Designing a nanobody against ribosomal protein uL22

The target is large ribosomal subunit protein uL22 from Candidatus Woykebacteria, possibly a single domain of it: MEIVSSNKYIRISPRKVRLLSKKLENLPVGVAVTTLRFMPQKAAIPLIKVIKAATSDAEHNFKRDSQKLVIKKIEVNEGPTLKRSIPRSRGMSHPILKRTTHIKVTLTD

The starting binder is a nanobody of 114 residues: QVQLVESGGGLVQAEGSLRLSCLVSGDIPRGYIMGWYRQAPGKQREFVARILLFDIRDYADSVRGRFTISKDNSKKTLYLQMGSLQPEDTAVYYCRLENPSTYWGQGTQVTVSS

Backbone model:
Amino acid sequence: MEIVSSNKYIRISPRKVRLLSKKLENLPVGVAVTTLRFMPQKAAIPLIKVIKAATSDAEHNFKRDSQKLVIKKIEVNEGPTLKRSIPRSRGMSHPILKRTTHIKVTLTD
Amino acid sequence: QVQLVESGGGLVQAEGSLRLSCLVSGDIPRGYIMGWYRQAPGKQREFVARILLFDIRDYADSVRGRFTISKDNSKKTLYLQMGSLQPEDTAVYYCRLENPSTYWGQGTQVTVSS
């Protein structure tokens, strides 16, 4: 059985998220979350959030044993790139690009 | 089933060194955390050191800088190199494996005399 959860519009680039997410596939949910809590990368936070949401969903809505849950895959897709300009009075505007990321986790037992 | 067997404990004088070993056997699960815990007489079992996924190492403050955790995957063995030992380090040392079920070894006694 597969349980899916998503976390969208994350203000972290897809590359930085994928560097962590690749390491988590096929791991038990519990040890993955424990390890992520010790990682300094900002990308660990949205990964923990989406994995815990899927775990809670599996337990409460599908009556699954969380100890048997494994991360089947983590899909990391590019979201919208936000363009911002911060104009200054009589100064030059400076464009700022803000990449976003969508994360979709699939758990299985 | 996973089985853990500790060895390497013994009696050592203060400021001495010991290396503990923990042999892992059985059906070792994919993705696990291993570590060392200890229990002194009359106290609760306390964390000493662990290796998380991706070789991330975590130490209790009381042992940081004195103890080094390591593993040899080819020998299925976890090690704890203990240096600058003090009488306060006297305890039974336990190996732990978590996935997320928890497995414990039987323990090995470490006694540090002054």

The site includes the target's helical residues K23, V31, T34, T35, F38, Q67 and K68, loop residues L27, P28 and M39, and strand residue V70. The binder's CDR2 lies over a largely hydrophobic patch, with L53 against target V31 and T35, F54 between K23 and M39, and R50, L52 and D58 around F38. In CDR1, I33 meets target V31 and T34, and R30 hydrogen bonds to the backbone of N26. In CDR3, P100 rests against target Q67.

All structures here are computed, and the effect of each edit is inferred from prediction rather than measured. Each round edits the template, meaning the best design so far, and is compared with it. Edits are always to the binder, whose numbering is sequential rather than by an antibody scheme.

Round 1. L52->Y, in CDR2, is predicted to impair binding severely. Leucine fits against target T35 and F38, while the tyrosine variant has no reliable pose. A long, rigid ring may be too large for this space. The template keeps L52.

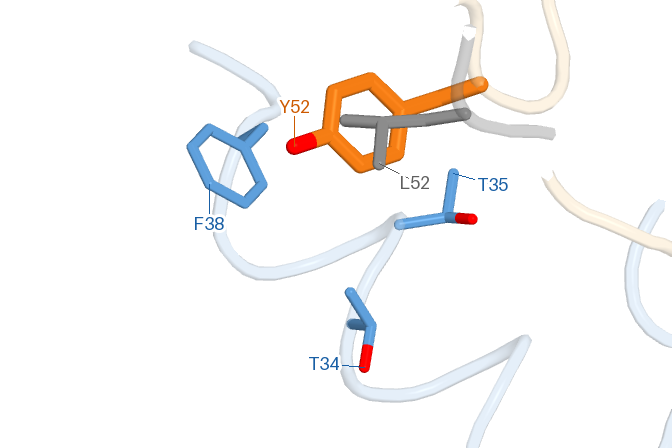
L52->Y beside target T34, T35 and F38, with the old side chain gray, the new one orange and target residues blue. Throughout, dashed lines are the polar contacts of just the one model drawn; the text counts only contacts that most of the models share.

Round 2. With G31->D in CDR1, the binder is predicted to bind far worse. Glycine only grazes target L27, P28 and V31, and the variant cannot be placed with confidence. Aspartate probably brings bulk and charge too close to these nonpolar residues, or the loop may need glycine's backbone freedom. G31 stays.

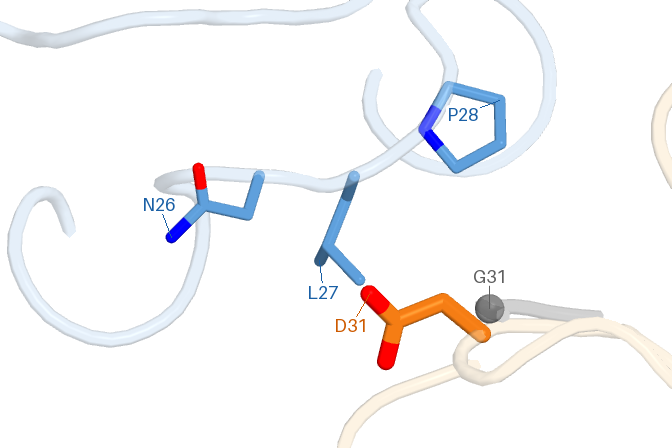
G31->D near target N26, L27 and P28, with the variant laid onto the earlier design's pose.

Round 3. For L53->K in CDR2, the predicted effect is strongly negative. Leucine covers target V31 and T35, and its backbone hydrogen bonds to T35. Lysine yields no dependable complex, plausibly because a charge is costly to bury on this patch. The edit is dropped.

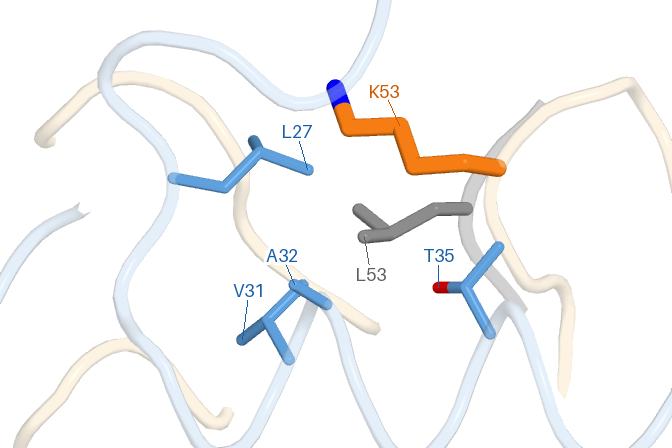
L53->K with target L27, V31, A32 and T35.

Round 4. P100->Y, in CDR3, is predicted to improve binding. Where proline met target Q67, tyrosine lies against P28 and V70. Binder I56 also takes over from R50 in contacting target F38. The new nonpolar contacts may explain the gain, as may releasing the loop from proline's constraint. Y100 enters the template.

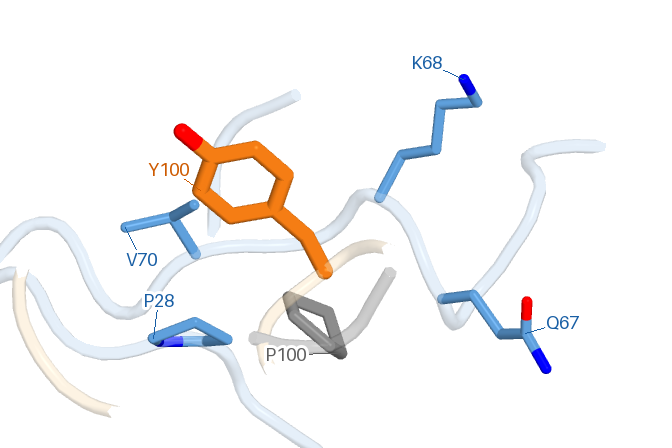
P100->Y among target P28, Q67, K68 and V70, with the old binder laid onto the new pose.

Round 5. D58->Q, in CDR2, leaves predicted binding about the same. Both side chains sit against target F38, so the negative charge seems dispensable. Elsewhere, binder Y100 gains contact with target K68 while I56 loses F38. The template retains D58.

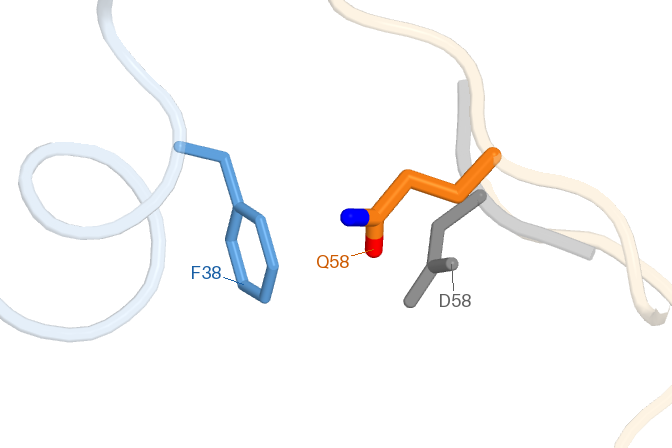
D58->Q next to target F38.

Round 6. The pair R30->S/N99->L is predicted to bind worse. In the current template, R30 of CDR1 hydrogen bonds to the backbone of target E25, whereas the short serine makes no lasting contact. In CDR3, N99 skims target P28 and V31, and leucine settles more firmly against P28. Binder L53 gains target L27, but L52 loses T35. Either edit could be responsible, and neither is kept.

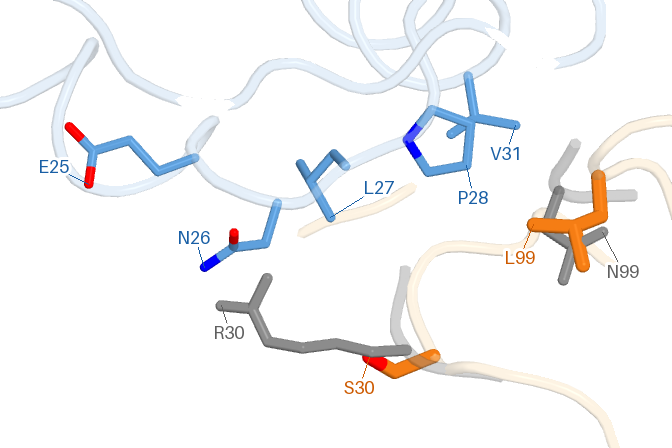
R30->S/N99->L with target E25, N26, L27, P28 and V31.

Round 7. Y32->L, in CDR1, has a negative predicted effect. Tyrosine only brushes target V31, leucine has no stable target contact, and binder L53 picks up target L27. These small changes do not explain the loss, though the ring may support the binder's own loops. Y32 remains.

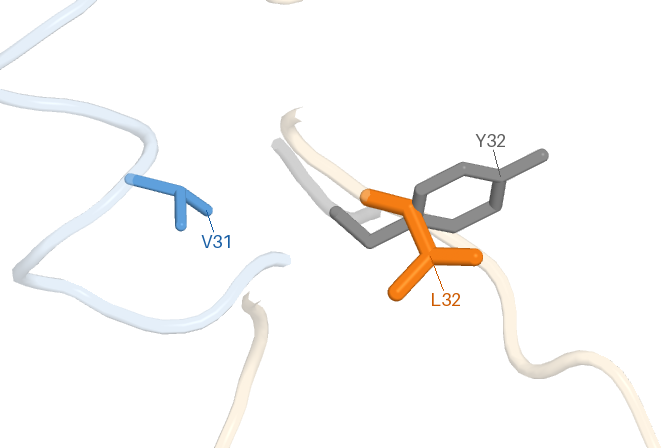
Y32->L near target V31.

Round 8. With S101->N in CDR3, the design is predicted to bind better. Serine has no persistent contact here, while asparagine hydrogen bonds to target K68. The backbone of binder Y100 now bonds to K68 too, suggesting that the edit helps seat the loop against this polar part of the site. N101 is carried forward.

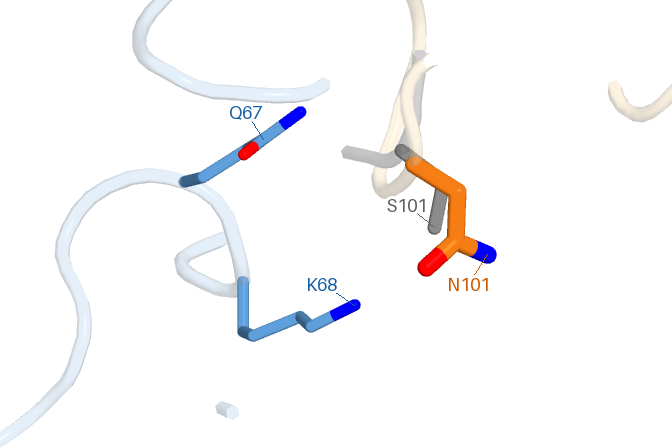
S101->N beside target Q67 and K68.

Round 9. The predicted effect of N99->S is roughly neutral. Asparagine lightly touches target P28, V31 and Q67, and serine keeps only the light contact with P28 and V31. The backbone bond from binder Y100 to target K68 disappears without evident cost. A small polar residue appears sufficient, and the template is unchanged.

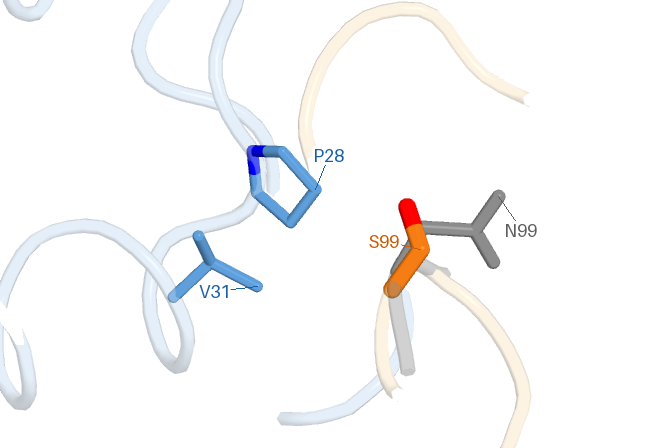
N99->S near target P28 and V31.

Round 10. T102->D, in CDR3, is predicted to impair binding. Threonine hydrogen bonds to target Q67, but aspartate holds no steady contact. Binder Y100 also loses its backbone bond to K68, although R30 regains one to the backbone of target E25. Threonine's hydroxyl can donate a hydrogen bond and a carboxylate cannot, which may be the difference. T102 stays.

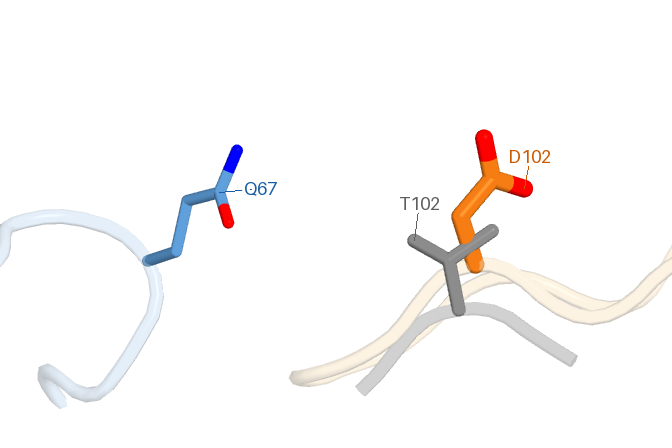
T102->D next to target Q67.

Round 11. Together, L53->M/Y100->T are predicted to improve binding greatly. Methionine preserves leucine's contacts with target V31 and T35, including the backbone bond, and extends to L27. Threonine gives up tyrosine's contact with target V70, keeps P28 and the backbone bond to K68, and nestles against K68. Binder N101 adds a backbone bond to target Q67. A flexible nonpolar chain may fill the patch better, and a smaller residue may let CDR3 approach more closely, but the contributions cannot be separated. Both edits join the template.

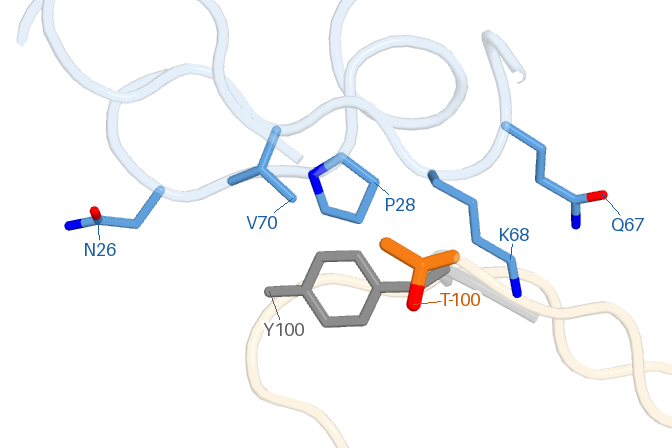
Y100->T with target N26, P28, Q67, K68 and V70.

Round 12. The combination F54->I/N101->Y is predicted to bind far worse. In the template, F54 of CDR2 contacts target K23, T35 and M39, while N101 bonds to Q67 and K68. The variant has no trustworthy pose. Removing the flat ring at 54 or adding a bulky one at 101 could each be to blame, and both edits are discarded.

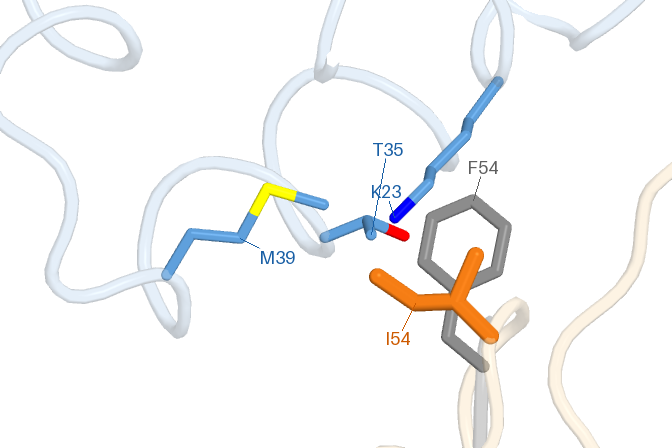
F54->I with target K23, T35 and M39.

Round 13. F54->Y makes little difference to predicted binding. The ring still lies against target K23 and M39, losing T35 but gaining a hydrogen bond to the backbone of K23. Binder I56 also reaches target M39. The exchange looks even, so either aromatic residue seems to suit. The template keeps F54.

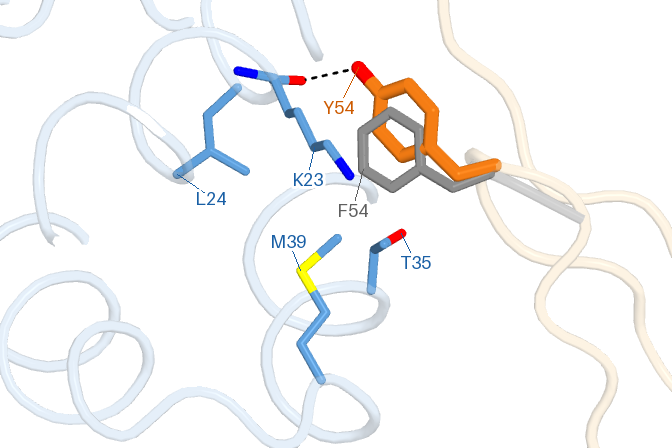
F54->Y among target K23, L24, T35 and M39.

Round 14. With N101->Q, predicted binding is essentially unchanged. Asparagine bonds to target K68 and, through its backbone, to Q67, whereas the longer glutamine only grazes them. The contacts do not explain this tolerance, which cautions against treating every modelled hydrogen bond as essential. N101 remains.

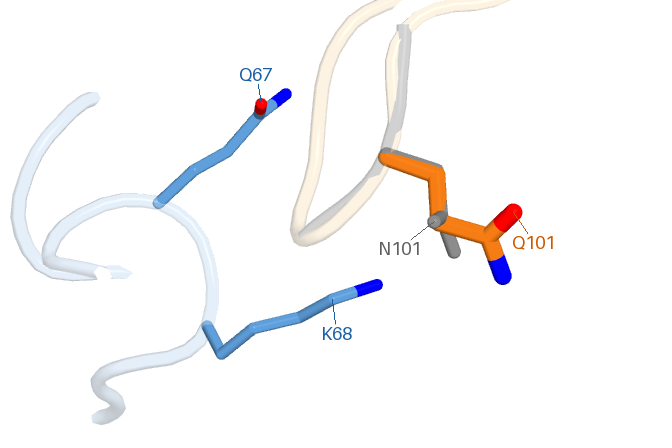
N101->Q beside target Q67 and K68.

Round 15. M53->R is predicted to impair binding. Arginine retains the contacts with target L27, V31 and T35 and the backbone bond to T35, though binder N101 loses its backbone bond to Q67. As with lysine in round 3, the likely problem is a positive charge on a mostly nonpolar surface. M53 stays.

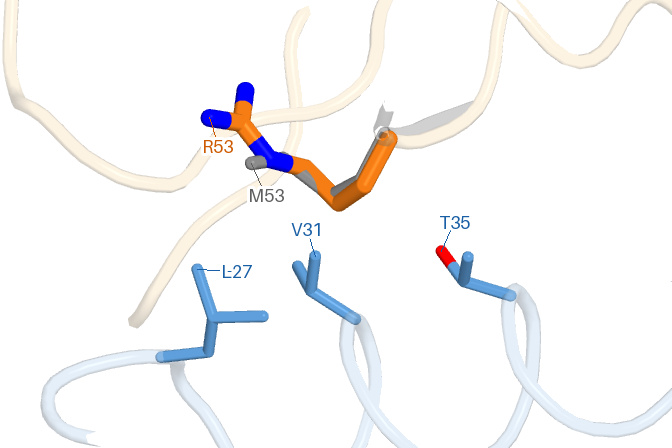
M53->R against target L27, V31 and T35.

Round 16. For T100->P, which restores the starting residue, the predicted effect is strongly negative. Proline still meets target P28 but loses both the close fit and the backbone bond with K68. Binder N101 loses its bonds to Q67 and K68, and L52 loses target T35. Proline has no backbone NH and restricts the chain, so it probably prevents the loop shape that tyrosine and threonine allow. T100 is retained.

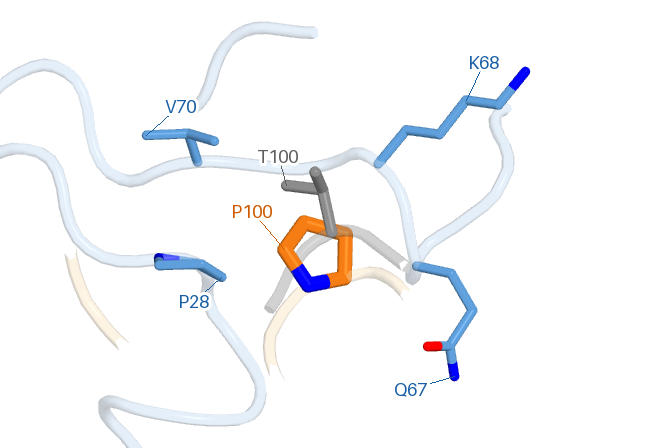
T100->P with target P28, Q67, K68 and V70.

Round 17. The N99->V variant is predicted to bind worse. Valine skims target P28, V31 and Q67 just as asparagine does, but the cost appears in its neighbors. The backbone bonds from binder T100 to K68 and from N101 to Q67 vanish, as does the bond from T102 to Q67. A branched, nonpolar residue may distort CDR3 where asparagine and serine do not. The edit is not kept.

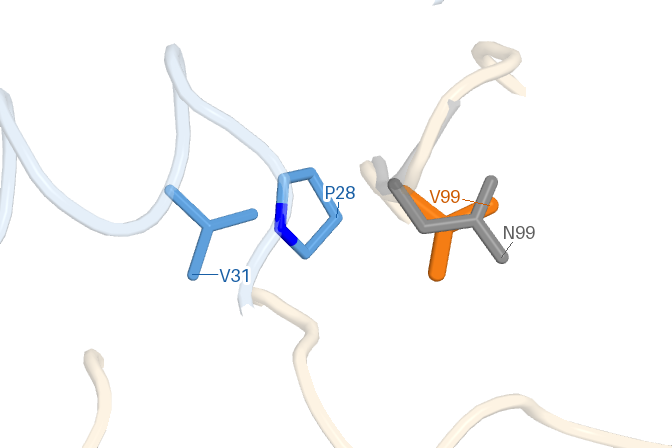
N99->V near target P28 and V31.

Round 18. N101->S, another reversion, is about neutral for predicted binding. Serine lacks the backbone bond to target Q67 but now hydrogen bonds to K68, which it did not do before round 8. Asparagine's earlier advantage therefore seems to depend on context, perhaps fading once M53 and T100 are present. The template keeps N101.

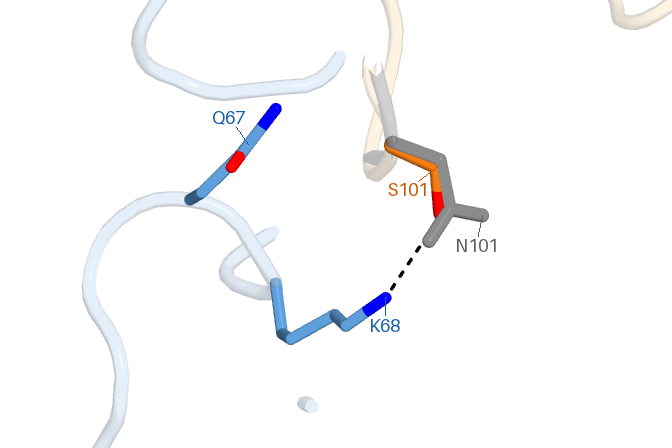
N101->S beside target Q67 and K68.

The best design overall is the template from round 11, which differs from the start by L53->M/P100->T/S101->N. It has a confidently modelled interface and is predicted to bind far better than the starting nanobody.

Its sequence is: QVQLVESGGGLVQAEGSLRLSCLVSGDIPRGYIMGWYRQAPGKQREFVARILMFDIRDYADSVRGRFTISKDNSKKTLYLQMGSLQPEDTAVYYCRLENTNTYWGQGTQVTVSS

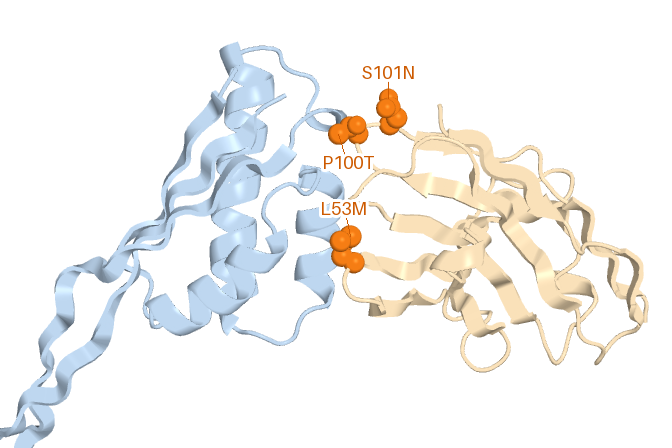
The final complex, with the target pale blue, the binder pale orange and the side chains that differ from the start as orange spheres.

On the target's hydrophobic patch, running from L27 and V31 to F38 and M39, the predictions favor well-fitting nonpolar side chains. That means leucine rather than tyrosine at binder position 52, methionine or leucine at 53 with no positive charge, and phenylalanine or tyrosine at 54. Binder I33, I56 and D58 complete this face, and 58 also accepts glutamine. In CDR1, the predictions favor keeping G31 and Y32, despite their slight contact with the target.

At target Q67 and K68, the predictions favor a CDR3 that can hydrogen bond through both backbone and side chains. This calls for asparagine or serine at binder position 99, threonine at 100, a modest polar residue such as asparagine, serine or glutamine at 101, and threonine at 102. Avoid valine at 99, aspartate at 102 and, above all, proline at 100, each of which costs the loop hydrogen bonds and lowers predicted binding.